The target is the biotin carboxyl carrier protein subunit of acetyl-CoA carboxylase from Bacteroidota.

Target sequence: MAENTIYKPLIVHSAVYKTEYTRKYENRIKWEKPDENKILSFIPGTIIGIQAKEGQKLKEGDVILILEAMKMHNKVQMPFDGKVVKIYVTKGEKIPKMHLMLEVERI

Starting antibody Fv, numbered sequentially along each chain: VH: QVQLVESGGGLVKPGGSLRLSCAASGFTFSDYKMNWVRQAPGKGLEWVGRIRPKRDGGTTDHAAPVKGRFAISRDDSENTLYLQMNSLKTEDTAVYYCTTEGGPYGYSYLRVFGVWGQGTMVTVSS VL: DIQMTQSPSSLSASVGDRVTITCRAGQSIGLPVNWYQQKPGKAPKLLIYATLFLQSGVPSRFSGSGSGTDFTLTISSLQREDFATYYCQQAYRGFSFGGGTKVEIK

A model of the two together, with the target as the first chain:
Amino acid sequence: MAENTIYKPLIVHSAVYKTEYTRKYENRIKWEKPDENKILSFIPGTIIGIQAKEGQKLKEGDVILILEAMKMHNKVQMPFDGKVVKIYVTKGEKIPKMHLMLEVERI
Amino acid sequence: QVQLVESGGGLVKPGGSLRLSCAASGFTFSDYKMNWVRQAPGKGLEWVGRIRPKRDGGTTDHAAPVKGRFAISRDDSENTLYLQMNSLKTEDTAVYYCTTEGGPYGYSYLRVFGVWGQGTMVTVSS
Amino acid sequence: DIQMTQSPSSLSASVGDRVTITCRAGQSIGLPVNWYQQKPGKAPKLLIYATLFLQSGVPSRFSGSGSGTDFTLTISSLQREDFATYYCQQAYRGFSFGGGTKVEIK
Repeated sequence: MAENTIYKPLIVHSAVYKTEYTRKYENRIKWEKPDENKILSFIPGTIIGIQAKEGQKLKEGDVILILEAMKMHNKVQMPFDGKVVKIYVTKGEKIPKMHLMLEVERI
Repeated sequence: QVQLVESGGGLVKPGGSLRLSCAASGFTFSDYKMNWVRQAPGKGLEWVGRIRPKRDGGTTDHAAPVKGRFAISRDDSENTLYLQMNSLKTEDTAVYYCTTEGGPYGYSYLRVFGVWGQGTMVTVSS
Repeated sequence: DIQMTQSPSSLSASVGDRVTITCRAGQSIGLPVNWYQQKPGKAPKLLIYATLFLQSGVPSRFSGSGSGTDFTLTISSLQREDFATYYCQQAYRGFSFGGGTKVEIK
């Protein structure tokens, strides 16, 4: 009985030993806490505006930047009251999914 | 596994009070914004209110129909969310769900109700 | 408050049919539109988040799309287990749900 996630079923979803998923792995639906200080893209797209500046204090809900995807302007909002620590993207940049756009920290 | 379990529902007369509880397990409860959503019998979903983590001030927001009558609180040591309902009206009759704000993929800026309890029924009737 | 007008309020379809459910926002919003599935007697379950993305464990026959004020949930080949009520939700400014669409399978 293999402990690793099937090489294939999670990635390839083939007709594998379905019952041979380890019960330990299959029963471990875990909620992993994200790094709250890292603002990652959840879609690929183009940075069309950056409203925030490094060092700036922002309130929850303040627009940090605008990411355009599929002709929609995605207003990325500050998740809590805090400060912008570092900005890793520039206007006009095309970015993939899961791209680090900026870091923030709570005040 | 992540779980939310509501309790404290029941029958209450108009003008009465009731306190709902939502027991959380399987995640760091104190890190998450929490919400209440209700559903009147045969009707759609209605947001009731939210509470922020204590590290963010523990502040609350409420929907207009319940503002001033309902209060949301949390006890992080007991991993429990509360809804205090006062001055109840017949239109408050509903199943009450607690939810997390955020999902299993956990982008901190996503506003999504990722985990739901099974609900507790509140009936406000003479 | 941003109104979400969901249509149709109910529909009937056969297994294998393509089903389309729409929501219209009262003002232009970006991607923070979510879709929930609710089976009779059960709590709602997140189906799609940010207009486009399937929640883990959701079959690929479900898809979402959107443009400005118009948002769509599509079931490409309806299955018996898809009998449910579906809700859209905007999460751009506060939270508001559409009125729901009850899908009945013949």

All structures and binding effects here are computed estimates that would need testing by experiment.

## Variant 1: VH Y109V

Introducing VH Y109V should leave binding about the same. In CDR-H3, Y109 packs against target I39, L40, F42 and V76 and hydrogen-bonds to the L40 backbone. Valine keeps only I39 and F42. The pose shifts, losing contacts with target W31 and K33, but a new salt bridge from VH R111 to target E60 may compensate.

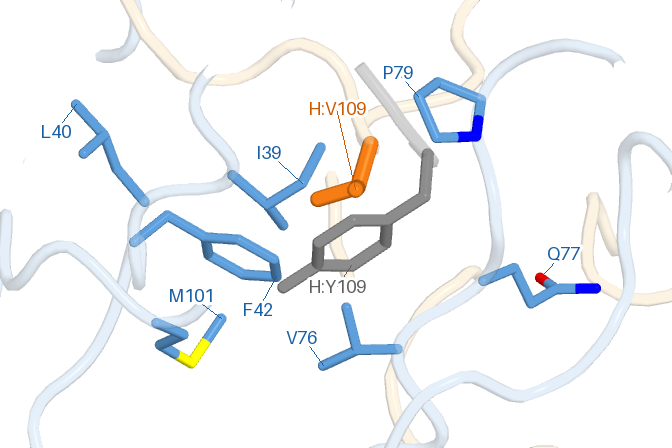
VH Y109V near target I39, L40, F42 and V76, with the old side chain gray, the new one orange and target residues blue. In every panel, a dashed line is a polar contact in that particular model; a bond that most other predictions lack is treated as absent in the text.

## Variant 2: VH R111Y

Against the best design so far, VH R111Y is predicted to be far worse. This CDR-H3 arginine only grazes target Q77, yet tyrosine leaves no reliable pose. The starting contacts do not explain this, though losing a positive charge within reach of target E60 may matter.

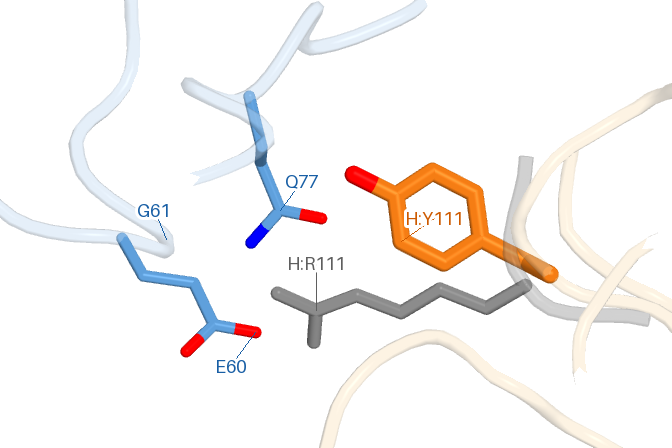
VH R111Y laid onto the earlier pose, near target E60 and Q77.

## Variant 3: VH K33I

The complex bearing VH K33I is likely much looser. The CDR-H1 lysine forms a salt bridge with target E60 and a hydrogen bond to the target P79 backbone. Isoleucine can make neither, which probably explains why no dependable pose emerges.

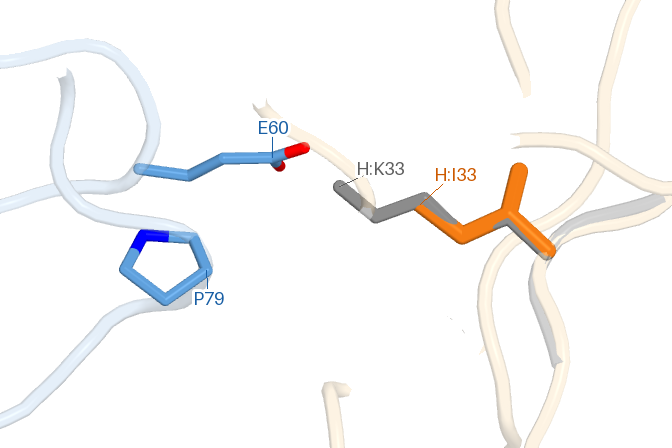
VH K33I laid onto the earlier pose, near target E60 and P79.

## Variant 4: VH Y107T

In silico, VH Y107T looks like an even trade. The CDR-H3 tyrosine rests on target F42 and M98. Threonine keeps F42 alone, and its neighbors lose some packing as the pose shifts. The full ring appears dispensable.

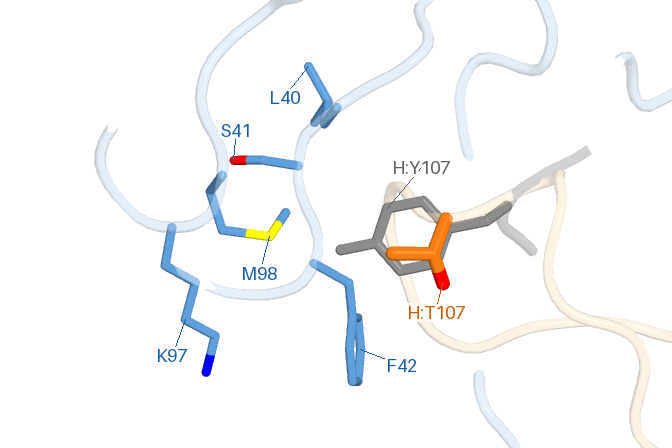
VH Y107T near target F42 and M98.

## Variant 5: VH R55D

With VH R55D, predicted binding drops sharply. In CDR-H2, R55 forms a salt bridge with target E36 and lies against target R106 despite their like charges. Aspartate might seem to suit R106, but it gives no credible pose, plausibly because it removes the bridge and repels E36.

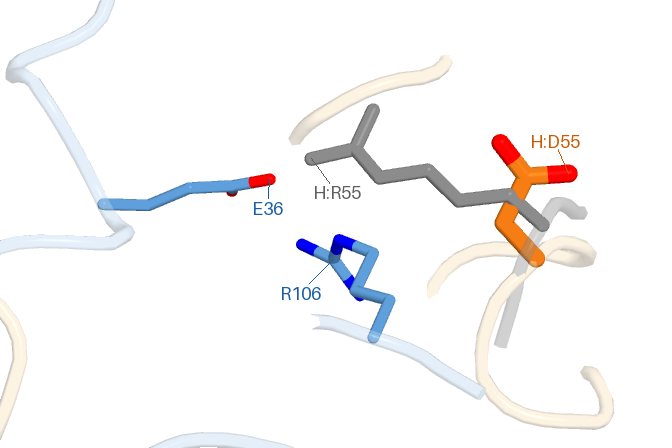
VH R55D near target E36 and R106.

## Variant 6: VH Y109F

Introducing VH Y109F should make little difference to binding. Phenylalanine retains target I39, F42 and V76 but loses the L40 packing and hydrogen bond, and contacts with target W31 and K33 go as the pose shifts. As with valine, nonpolar packing seems sufficient in this design.

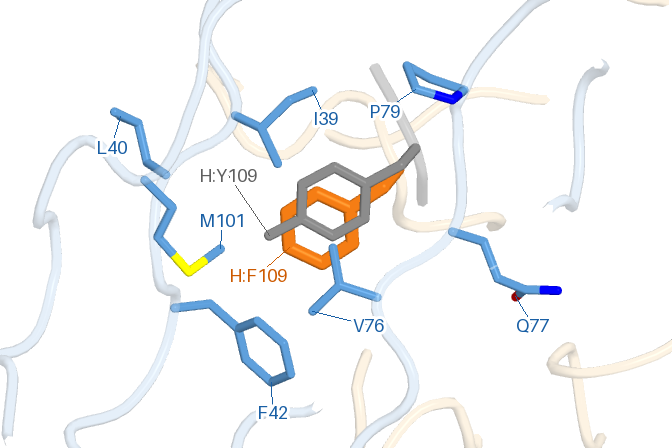
VH Y109F near target I39, L40, F42 and V76.

## Variant 7: VL A50V

VL A50V is predicted to be worse than the best design so far. The CDR-L2 alanine sits against target F42, and valine yields no reliable pose. Both are nonpolar, so the added bulk may be the difficulty.

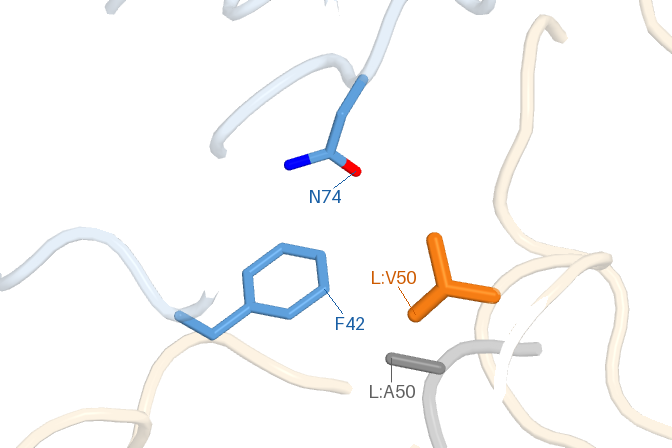
VL A50V near target F42 and N74.

## Variant 8: VL G30K and VL Y92Q

The complex bearing VL G30K and VL Y92Q is likely looser. G30 in CDR-L1 only brushes target M72 and H73, while Y92 in CDR-L3 packs against target K75. The variant has no trustworthy pose. Either replacing a flexible glycine with a long, charged residue or losing the ring could be responsible.

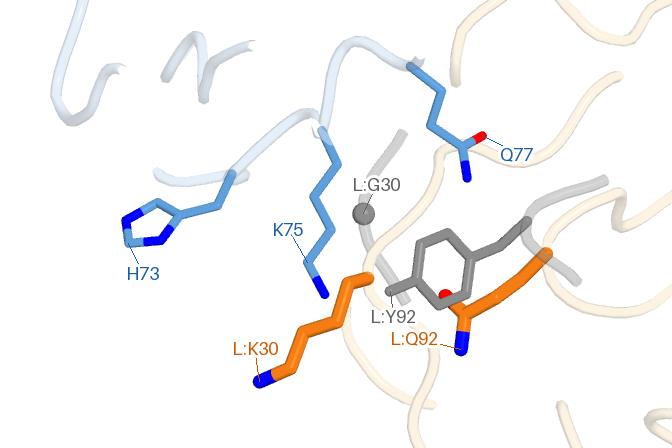
VL G30K and VL Y92Q near target H73, K75 and Q77.

## Variant 9: VH Y107D

In silico, VH Y107D looks like a major step down. Aspartate replaces the ring lying on target F42 and M98, and no dependable pose results. Since threonine is tolerated, the likely problem is a negative charge against this nonpolar surface.

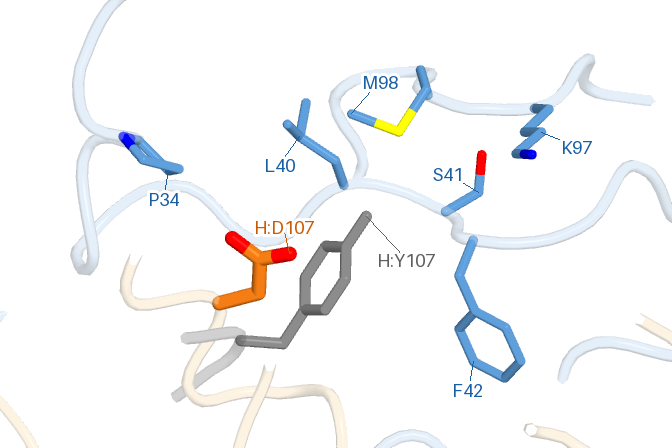
VH Y107D near target F42 and M98.

## Variant 10: VH D56V

With VH D56V, predicted binding goes down. The CDR-H2 aspartate packs against target R106 and forms a salt bridge with it. Valine gives no credible pose, suggesting that packing cannot replace the charge pair.

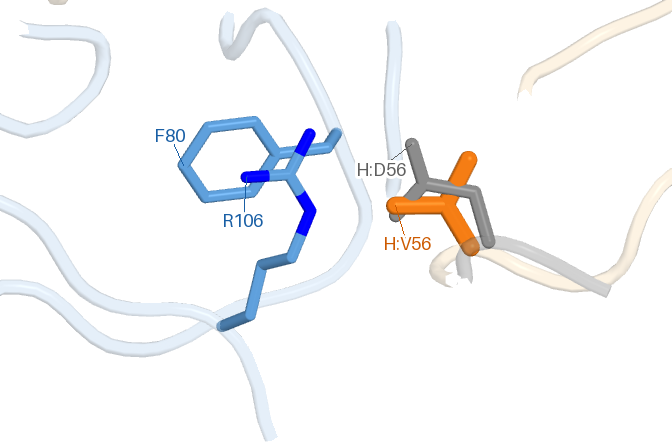
VH D56V laid onto the earlier pose, near target F80 and R106.

## Variant 11: VH R55P

Introducing VH R55P should make binding much weaker. Proline leaves no reliable pose and may distort CDR-H2. Like aspartate, it also gives up the salt bridge to target E36 and the packing on target R106, the simplest explanation for both results.

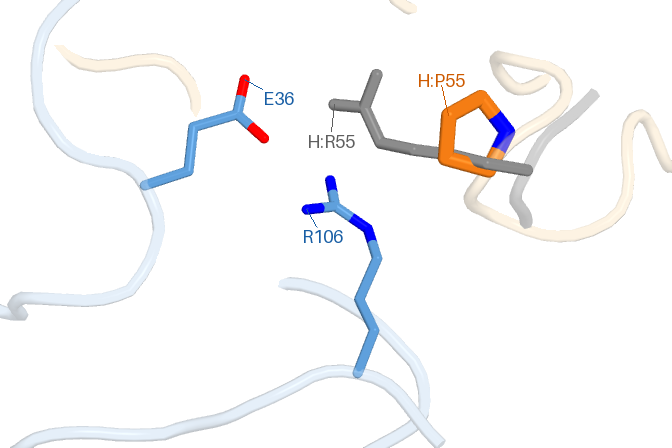
VH R55P near target E36 and R106.

## Variant 12: VH K33E

VH K33E is predicted to be far worse than the best design so far. Glutamate cannot donate the hydrogen bond to the target P79 backbone and would repel target E60, and no trustworthy pose emerges. Together with isoleucine, this points to a need for the lysine's positive charge.

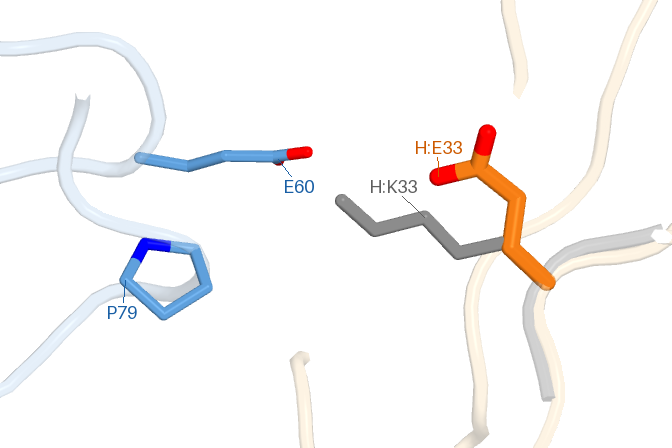
VH K33E laid onto the earlier pose, near target E60 and P79.

## Variant 13: VH Y109R

The complex bearing VH Y109R is likely much looser, and it has no dependable pose. Arginine would bring a charge among target I39, L40, F42 and V76. Valine and phenylalanine are tolerated, so the cost of burying that charge is the probable cause.

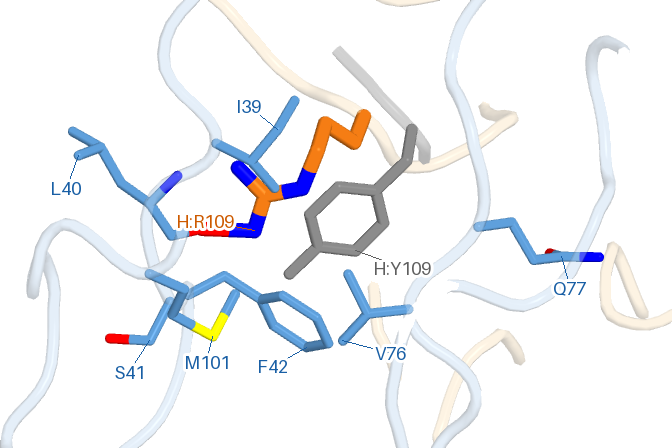
VH Y109R near target I39, L40, F42 and V76.

## Variant 14: VH Y105P and VL Y92F

In silico, VH Y105P with VL Y92F looks like an upgrade, and both are carried forward. In CDR-H3, Y105 has no steady target contact, and proline only skims target D35 and E36. VL F92 keeps target K75, adds packing on V63 and Q77, and hydrogen-bonds to Q77 through its own backbone.

The pose shifts, losing contacts with target W31 and K33, while VH G106 gains a backbone-to-backbone hydrogen bond with target L40. Proline may shape the loop and phenylalanine may pack better, but their contributions cannot be separated.

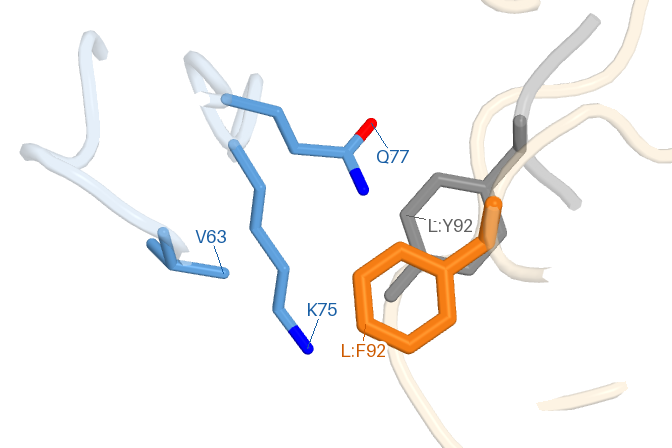
VL Y92F near target V63, K75 and Q77.

## Variant 15: VH Y109I

With VH Y109I, predicted binding falls below that of the best design so far. Y109 now also reaches target P79 and hydrogen-bonds to the backbones of both L40 and F42. Isoleucine keeps only F42 packing, and the shifted pose loses the hydrogen bond from VH G106 to target L40. Valine is tolerated in the starting design, so the tyrosine may matter more in this newer arrangement.

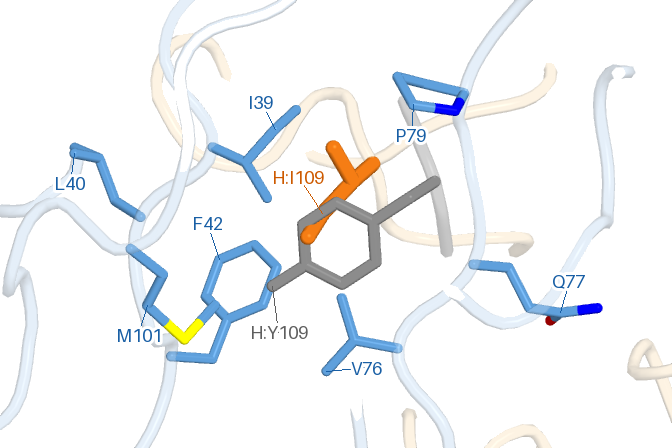
VH Y109I near target I39, L40, F42, V76 and P79.

## Variant 16: VH G102Q

Introducing VH G102Q should make binding tighter, and it is kept. The CDR-H3 glycine has no steady target contact, whereas glutamine packs against target Y7 and hydrogen-bonds to its backbone. The pose shifts, bringing VH V2, F27 and Y32 onto target I6. Engaging the target's N-terminal loop apparently outweighs some lost packing on target P79 and I43.

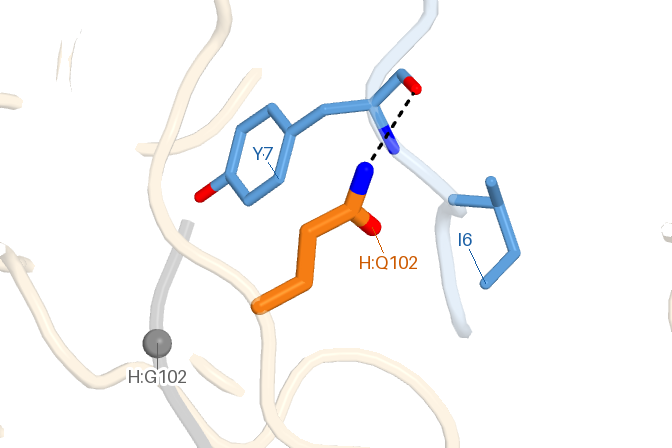
VH G102Q near target I6 and Y7.

## Variant 17: VH G103A

VH G103A is predicted to improve on the best design so far, and it is also kept. The glycine grazes target Y7, while alanine makes no steady contact. Elsewhere, VH Y107 gains target M98 and VH S108 gains target E36 and P79, though VH P105 loses target I11. The benefit is probably indirect, with alanine restricting the flexibility of CDR-H3.

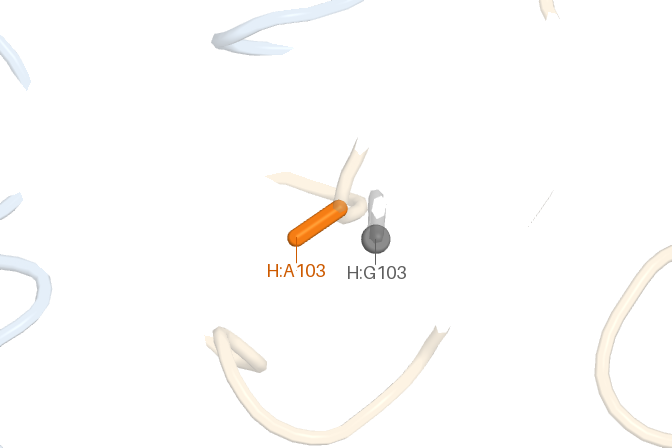
VH G103A, with no target residue close enough to be drawn.

## Variant 18: VH P105V and VL A50Y

The complex bearing VH P105V and VL A50Y is likely much looser. Valine packs against target Y7 and P34, which proline only brushes. Tyrosine keeps target F42 and adds packing and a hydrogen bond with N74. However, the pose shifts, and VL L31 loses its packing on target M70 and its backbone hydrogen bond to target N74. Crowding at VL 50 would fit the A50V result, but losing the rigid proline could also be responsible.

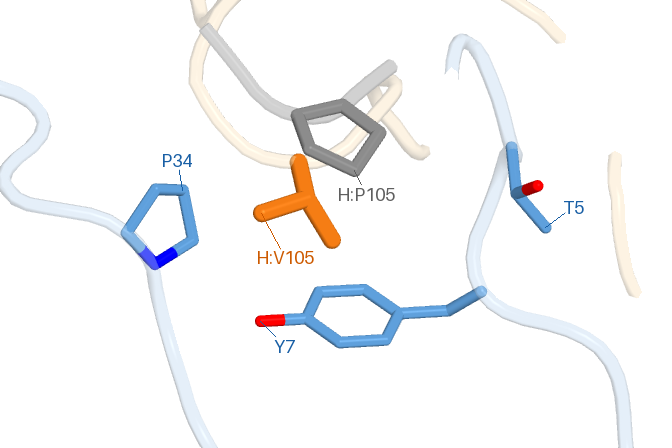
VH P105V near target Y7 and P34, with the old binder laid onto the new pose.

## What the target asks of a binder

The best design overall is variant 17, carrying VH G102Q, G103A and Y105P with VL Y92F. It is predicted to bind far better than the starting design, with a confidently modelled interface.

Final sequence: VH: QVQLVESGGGLVKPGGSLRLSCAASGFTFSDYKMNWVRQAPGKGLEWVGRIRPKRDGGTTDHAAPVKGRFAISRDDSENTLYLQMNSLKTEDTAVYYCTTEQAPPGYSYLRVFGVWGQGTMVTVSS VL: DIQMTQSPSSLSASVGDRVTITCRAGQSIGLPVNWYQQKPGKAPKLLIYATLFLQSGVPSRFSGSGSGTDFTLTISSLQREDFATYYCQQAFRGFSFGGGTKVEIK

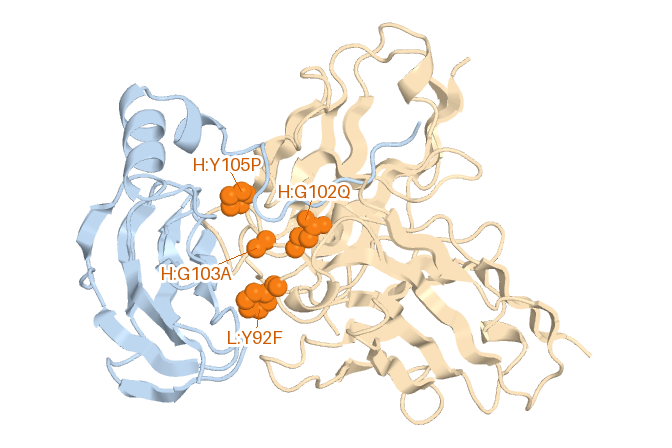
The final complex, with the target pale blue, the binder pale orange and side chains that differ from the start as orange spheres.

The predictions favor uncharged packing around target F42, supplied by VH Y107, Y109 and L110 and VL L31, A50 and F53. Tyrosine suits VH 109, where it fills the I39, L40 and V76 patch and hydrogen-bonds to the target backbone. VL 50 seems best kept small.

They also favor matched charges: VH K33, R50, R52 and R111 toward target E60, VH R55 toward target E36, and VH D56 toward target R106.

Further predicted gains come with glutamine at VH 102, beside the target's N-terminal loop, and alanine at VH 103. Proline at VH 105 and phenylalanine at VL 92, against target K75 and Q77, are supported only as a pair.

The models argue against charges at VH 107 or 109, against removing or reversing those at VH 33, 55, 56 or 111, and against assuming that extra contacts at a substituted residue make a better interface.